Learning what a chemokine wants from a binder, one mutation at a time

The target is a C-C motif chemokine from Characiphysae.

Target sequence: MTRLTGPALALLLLLTVSLFTQETSALACCRKYSKGVLDFSHIRGYSIQTVKTVCKIDAIIFHTKTGRNVCANPAQTWVMQSIQMLREKVKTMMKKNTKQ

Starting binder sequence: DPFAGMSKKEIIERLIEEFENIRSFLRELLREESSSSMRRFIREMIKKSDMFISILRRLLEEVNNN

A model of the two together, with the target as the first chain:
């Protein structure tokens, strides 16, 4: 049975603060997808936005070599292809480092 | 094209499997890592994998319901 003790109150406060601090990630939300297909050679990496936060759409946020971020639709095949090509590029670099 | 000849459903299923495998490997790596900065980095990679798997599973449900 749960009692109103110091440890229980501290846990409730930590859970409440944790829930509120997750809302700060909403400041970086994609609200719309960029048009067109991004050239793979311009992609440095990506971030993931899910609908489970305060953000209203799922998105892949590609980070480009110029520092621009591109909001991409995860349902599009070119987005899935780009993520897989980045993974394959990393695997190739890991093989070269292992052989050194 | 890493997905040549594959349907969209097959692409989604393959990506889910591959990211689940990476996540499992990262969880094992996290158990052995003692460096605070490296543990934080590994946790972020696990979180990234979880988020992408979540998106992919929603897309798969949409494909299966059509």
């Amino acid at each position: 049975m749960t009692r109103l003790t110091g440890p229980a109150l501290a846990l409730l406060l930590l859970l409440t603060v944790s829930l509120f601090t997750q809302e700060t990630s909403a400041l970086a939300c994609c609200r719309k997808y960029s048009k067109g297909v991004l050239d793979f050679s311009h992609i440095r990496g990506y971030s993931i936005q899910t609908v489970k936060t305060v953000c209203k759409i799922d998105a892949i946020i590609f980070h480009t070599k110029t520092g621009r971020n591109v909001c991409a639709n995860p349902a599009q095949t070119w987005v899935m292809q780009s993520i897989q090509m980045l993974r394959e590029k990393v695997k190739t670099m890991m093989k070269k480092n292992t052989k050194q | 094209d890493p997905f040549a000849g594959m349907s969209k459903k097959e692409i989604i299923e393959r990506l889910i499997e591959e990211f689940e495998n990476i996540r499992s490997f990262l969880r094992e790596l996290l158990r052995e890592e003692s460096s605070s900065s490296m543990r934080r980095f590994i946790r972020e990679m696990i979180k990234k994998s979880d988020m992408f798997i979540s998106i992919l599973r929603r897309l798969l449900e949409e494909v299966n319901n059509n």

All the structures and outcomes here are computed by a model that judges the interface; none has been measured in a laboratory.

What happens when F52M + L59F, two mutations in the binder's second helix, are made together in the starting design, our first reference? The pair is predicted to be strongly harmful, and the reference stays. In the reference, the binder's Phe52 lies against the target's Ile48, Ile60 and Ile83, while Leu59 covers the target's Pro74 and Ala75. With both changed, the model no longer settles on a binding arrangement it trusts, so the new contacts cannot be read. Old and new side chains are all largely nonpolar, so loss of greasy character alone probably isn't the reason. The trial cannot say which mutation does the damage.

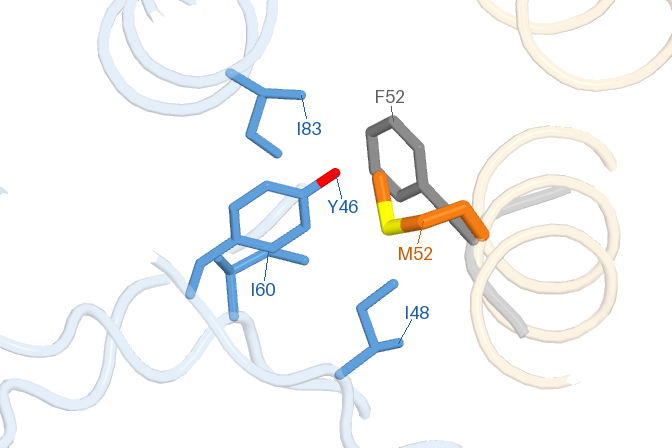
F52M, with the old side chain in gray, the new one in orange and the target's Tyr46, Ile48, Ile60 and Ile83 in blue; the variant is laid onto the earlier design's pose. Dashes in these pictures mark polar contacts in a single prediction; some don't hold up in repeat predictions, and the text doesn't count them.

Can methionine serve at two other nonpolar positions, F3M in the binder's leading loop + L59M near the end of helix 2? Predicted affinity falls a long way, and the reference is kept. Phe3 starts out packed on the target's Met80, Gln81 and Gln84, and Leu59 on Pro74 and Ala75. The model offers no dependable placement for either methionine. Because nonpolar side chains again replace nonpolar ones, shape may matter as well as greasiness, but that is only an inference, and the two mutations remain entangled.

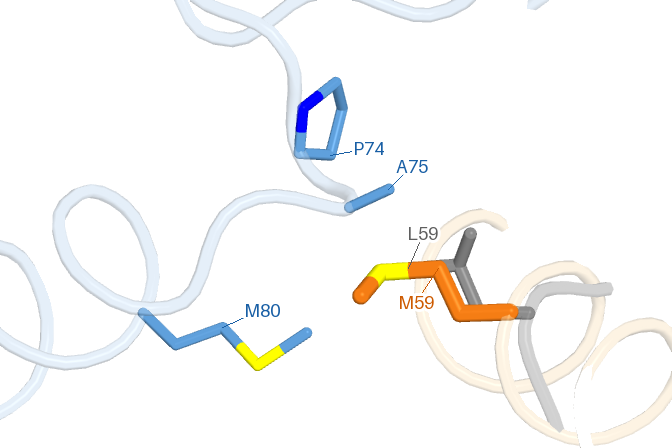
L59M, laid onto the earlier design's pose, beside the target's Pro74, Ala75 and Met80.

What do M45K + F52L, both in helix 2, do to the reference? Predicted affinity rises by a large margin, and the double mutant becomes the new reference. Position 45 has no steady contact with the target before or after. At position 52, leucine still packs on the target's Ile48 and Ile83 but gives up Ile60. The binder's Arg58 also comes close to the target's Lys52, a pairing of like charges that would normally be unfavorable. These contacts do not account for so large a gain, and the credit cannot be divided between the two mutations.

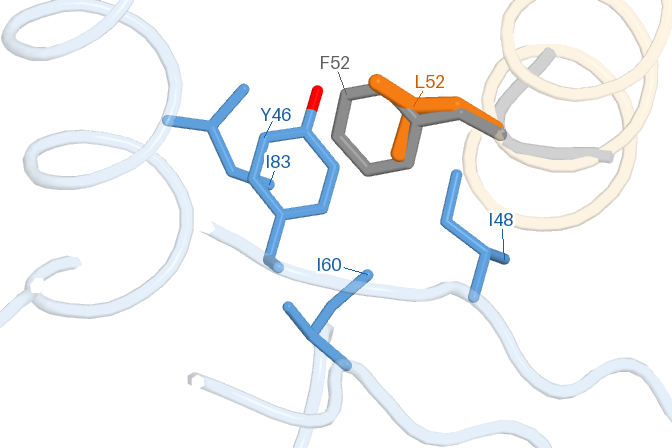
F52L, with the target's Tyr46, Ile48, Ile60 and Ile83.

Does helix 2 tolerate a shorter, uncharged side chain at position 48, as in K48T? The predicted effect is negative, plainly so, and the reference does not change. The binder's Lys48 makes a hydrogen bond to the backbone of the target's Tyr46 and also packs on Tyr46 and Ile48. Thr48 keeps only a light touch on Ile48. A likely reason is that threonine is too short to replace the contacts made by the long lysine.

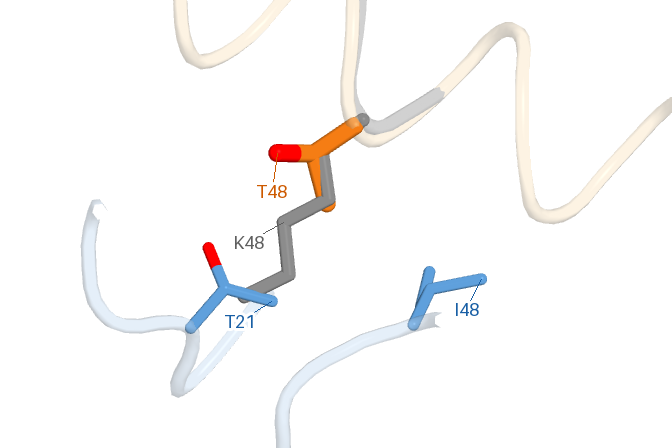
K48T, with the old binder laid onto the new pose, near the target's Thr21 and Ile48.

How much does a trimmed side chain matter in helix 1, where L15V takes a little bulk from a nonpolar residue? It is predicted to diminish binding severely, so the reference holds. Leu15 packs on the target's Met80 and Gln84. With valine there, the model gives no pose firm enough to interpret. Valine is still nonpolar but smaller, so it may fill the space against Met80 less well.

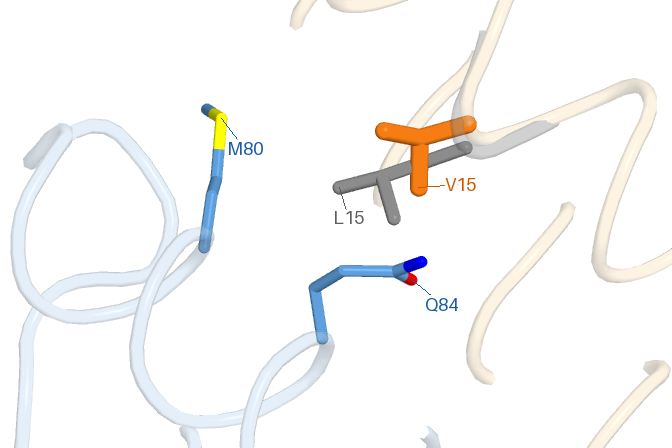
L15V, laid onto the earlier design's pose, with the target's Met80 and Gln84.

What if two nonpolar residues turn polar at once, through F19S in helix 1 + L59E in helix 2? The combination is predicted to be very harmful, and the reference survives. Phe19 packs on the target's Ile83 and Arg87; Leu59 sits against Pro74 and Ala75. Neither replacement has a reliable modelled position. Serine offers far less nonpolar surface than phenylalanine, and glutamate brings a charge to a nonpolar patch, so either could plausibly hurt. The trial does not separate them.

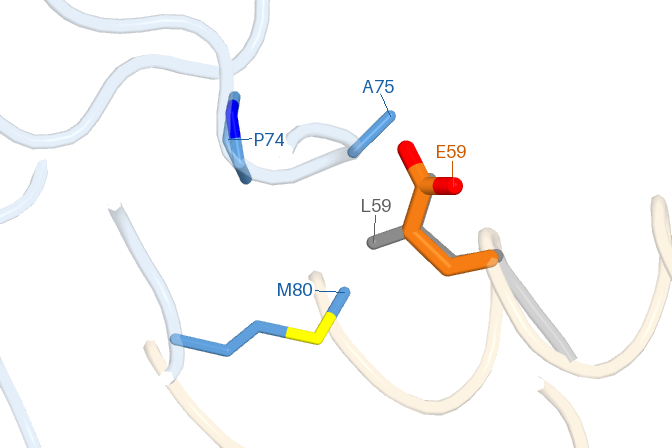
L59E, laid onto the earlier design's pose, beside the target's Pro74, Ala75 and Met80.

Can serine, smaller still than threonine, stand in at position 48 through K48S? This mutation is predicted to be roughly harmless: binding is about the same, and the reference is retained. Lys48's hydrogen bond to the Tyr46 backbone disappears, Ser48 only grazes the target's Ile48, and the binder's Leu52 loses its own packing on Ile48. On contacts alone one would expect a cost like that of K48T. The contacts don't explain why serine fares better than threonine.

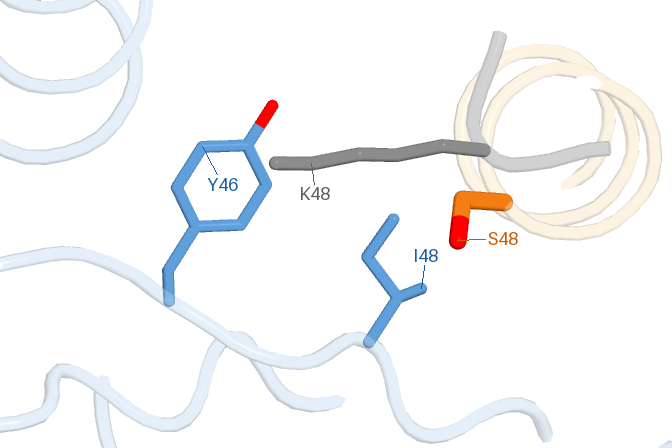
K48S, with the target's Tyr46 and Ile48.

Would a polar side chain suit position 52, in the middle of helix 2, as L52N? Predicted affinity drops steeply, and the reference remains in place. Leu52 packs on the target's Ile48 and Ile83, and no trustworthy pose emerges for Asn52. The probable reason is polarity: asparagine's amide has little to gain beside two isoleucines.

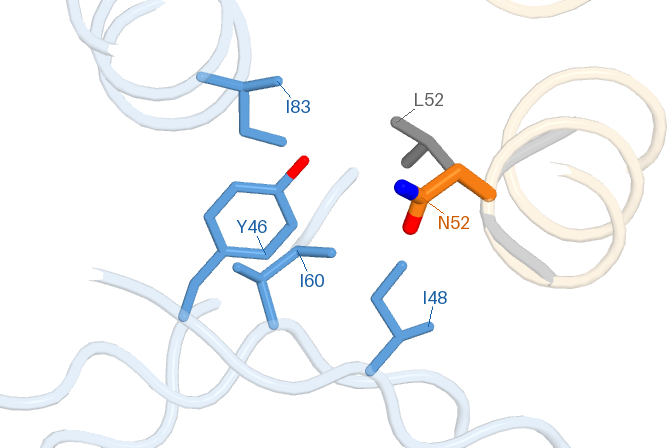
L52N, laid onto the earlier design's pose, with the target's Tyr46, Ile48, Ile60 and Ile83.

Is there room for a large aromatic ring near the start of the binder, with P2F in the loop? The mutation is predicted to be badly harmful, and the reference carries on. Pro2 packs on the target's Gln84 and Met85, whereas the placement of Phe2 is too uncertain to read. Phenylalanine is nonpolar but much bulkier than proline, so size may be the trouble here.

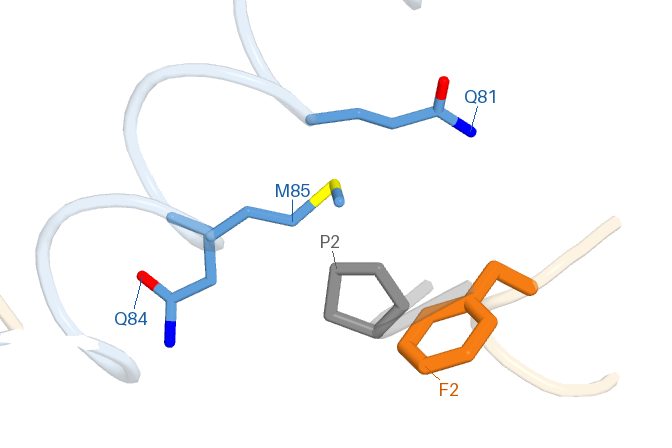
P2F, laid onto the earlier design's pose, with the target's Gln81, Gln84 and Met85.

What does an aromatic ring carrying a hydroxyl do at position 52, as L52Y? It is predicted to boost binding, a clear gain, and this design becomes the new reference. Tyr52 keeps Leu52's packing on the target's Ile48 and Ile83 and adds Ile60. Elsewhere, the binder's Leu15 loses its contact with Gln84. The larger side chain probably helps by covering more of the isoleucine cluster.

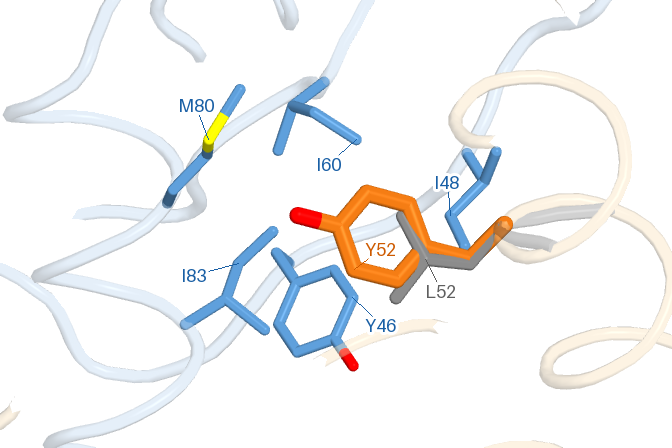
L52Y, with the target's Tyr46, Ile48, Ile60, Met80 and Ile83.

Can a nonpolar residue replace a charged one further along helix 2, through R58I? Predicted affinity falls heavily, leaving the reference as it was. The binder's Arg58 forms a salt bridge with the target's Asp58. Ile58 has no pose the model stands behind. Isoleucine carries no charge to pair with the aspartate, which is the likeliest reason for the loss.

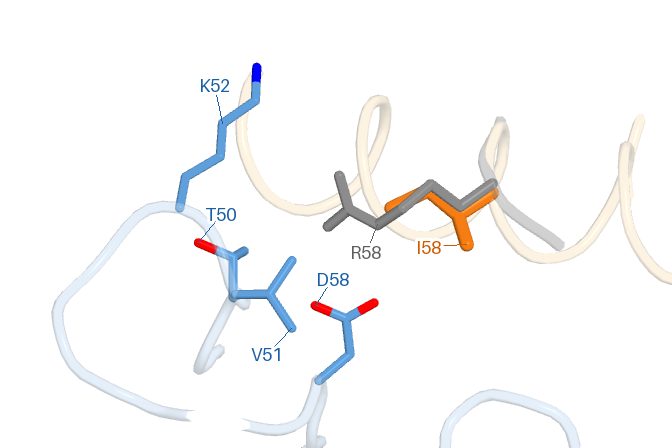
R58I, laid onto the earlier design's pose, with the target's Thr50, Val51, Lys52 and Asp58.

What if a bulky aromatic takes over from an acid in helix 1, with E18W? The predicted effect is strongly negative, and the reference is unchanged. Glu18 hydrogen-bonds to the target's Gln84 and forms a salt bridge with Arg87. Trp18 cannot be placed with confidence. Losing the negative charge opposite Arg87 is a reasonable explanation, though tryptophan's size could contribute.

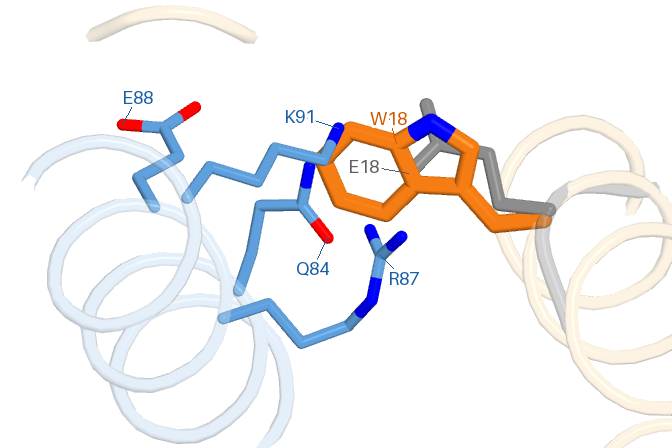
E18W, laid onto the earlier design's pose, with the target's Gln84, Arg87, Glu88 and Lys91.

How does the reference respond to P2E in the loop + I55A in helix 2? Together they are predicted to be highly harmful, and neither is carried forward. Pro2 packs on the target's Gln84 and Met85, Ile55 on Thr50, Asp58 and Pro74. The model finds no convincing pose for the pair. Alanine has much less nonpolar surface than isoleucine, which may contribute, but the share owed to each mutation is unknown.

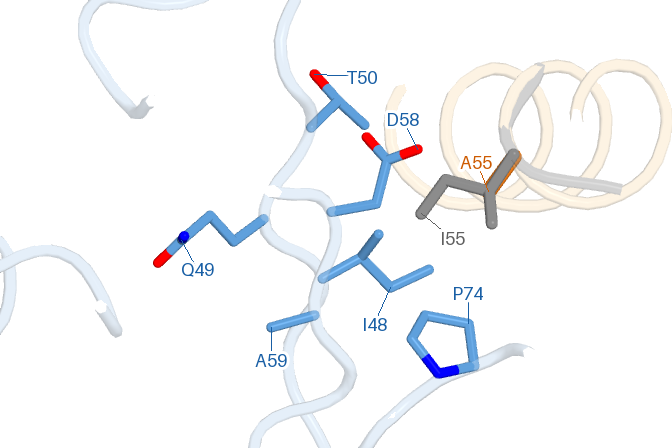
I55A, laid onto the earlier design's pose, with the target's Ile48, Gln49, Thr50, Asp58, Ala59 and Pro74.

Does a slimmer nonpolar residue do any better at position 18, as E18M? No: it too is predicted to diminish binding greatly, and the reference stands. The hydrogen bond to Gln84 and the salt bridge to Arg87 are again at stake, and Met18 gets no reliable pose. Since methionine is much less bulky than tryptophan, the missing charge looks like the better shared explanation for both results.

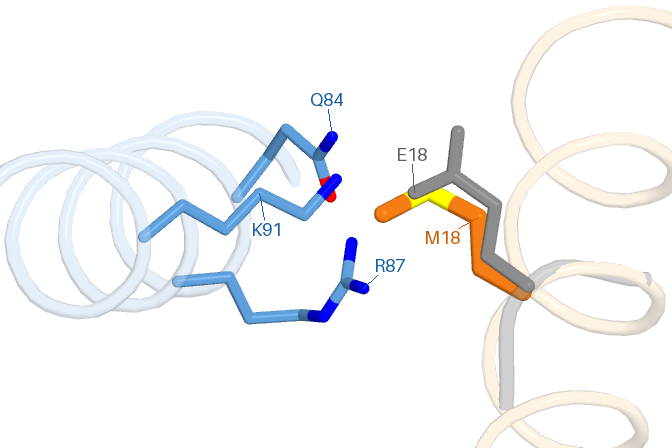
E18M, laid onto the earlier design's pose, with the target's Gln84, Arg87 and Lys91.

Is one long, positively charged side chain as good as another at position 48, as K48R would test? Binding is predicted to be essentially unchanged, and the reference keeps its lysine. Arg48 reproduces Lys48's hydrogen bond to the Tyr46 backbone and its packing on Tyr46 and Ile48. Similar length and the same charge probably explain the match.

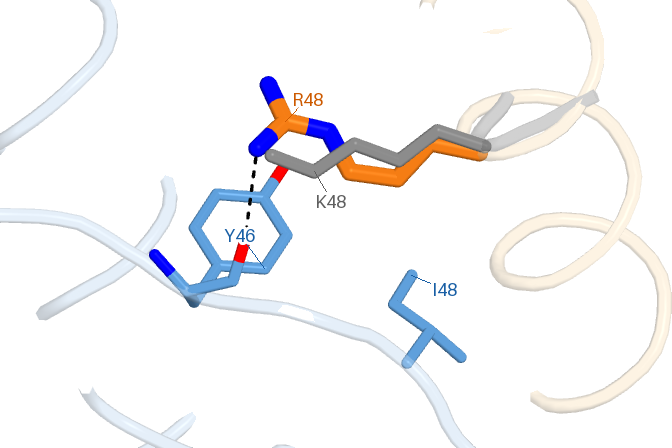
K48R, with the target's Tyr46 and Ile48.

Can a smaller nonpolar side chain fill in at position 19 of helix 1, as F19V? It is predicted to be severely harmful, and the reference is not replaced. Phe19's packing on the target's Ile83 and Arg87 is gone; the binder shifts to a different pose, in which Val19 makes only slight contact with the target's Val17, Phe20 and Thr21. Valine is nonpolar but small and lacks a ring, so it probably cannot anchor the original arrangement.

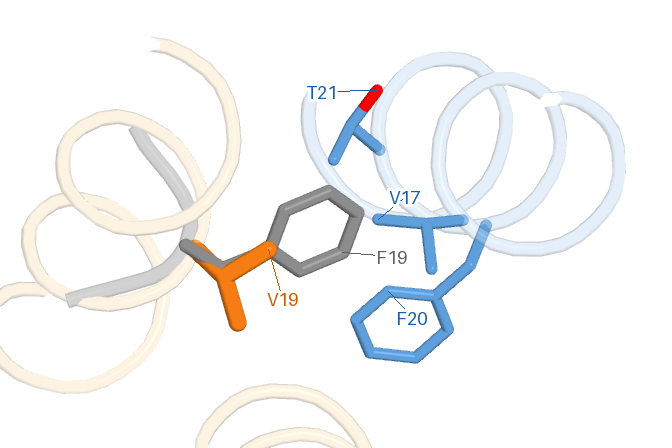
F19V, with the old binder laid onto the new pose, near the target's Val17, Phe20 and Thr21.

The best design overall is therefore the one carrying M45K + F52Y relative to the start. It is predicted to bind far better than the starting design, with a confidently modelled interface.

Final binder sequence: DPFAGMSKKEIIERLIEEFENIRSFLRELLREESSSSMRRFIREKIKKSDMYISILRRLLEEVNNN

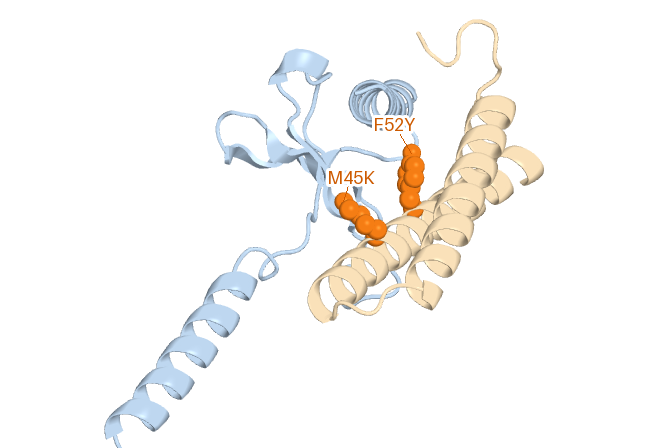
The whole final complex, with the target in pale blue, the binder in pale orange and the side chains that differ from the start as orange spheres.

What does this target want from a binder? The predictions favor a nonpolar surface framed by well-placed charges. At position 52, facing the target's Ile48, Ile60 and Ile83, they favor tyrosine over leucine and disfavor asparagine; methionine failed only alongside another mutation. In helix 1, they favor keeping Leu15 against Met80 and Phe19 against Ile83 and Arg87, since valine fails at both.

Charge matters at two places: an acid at position 18 to meet the target's Arg87, and Arg58 to meet its Asp58. Nonpolar replacements are best avoided at both. Position 48 is more forgiving: lysine, arginine and serine come out about equal, while threonine is worse, for reasons the contacts leave open.

In the loop, the predictions favor a compact Pro2 over phenylalanine. Glutamate at position 2 was tried only in a pair, so its own effect is unknown. The same caution covers Phe3, Ile55 and Leu59, whose replacements all failed in company: keeping these nonpolar residues is the safer choice, not a proven need. M45K belongs to the best design, but its separate contribution remains untested.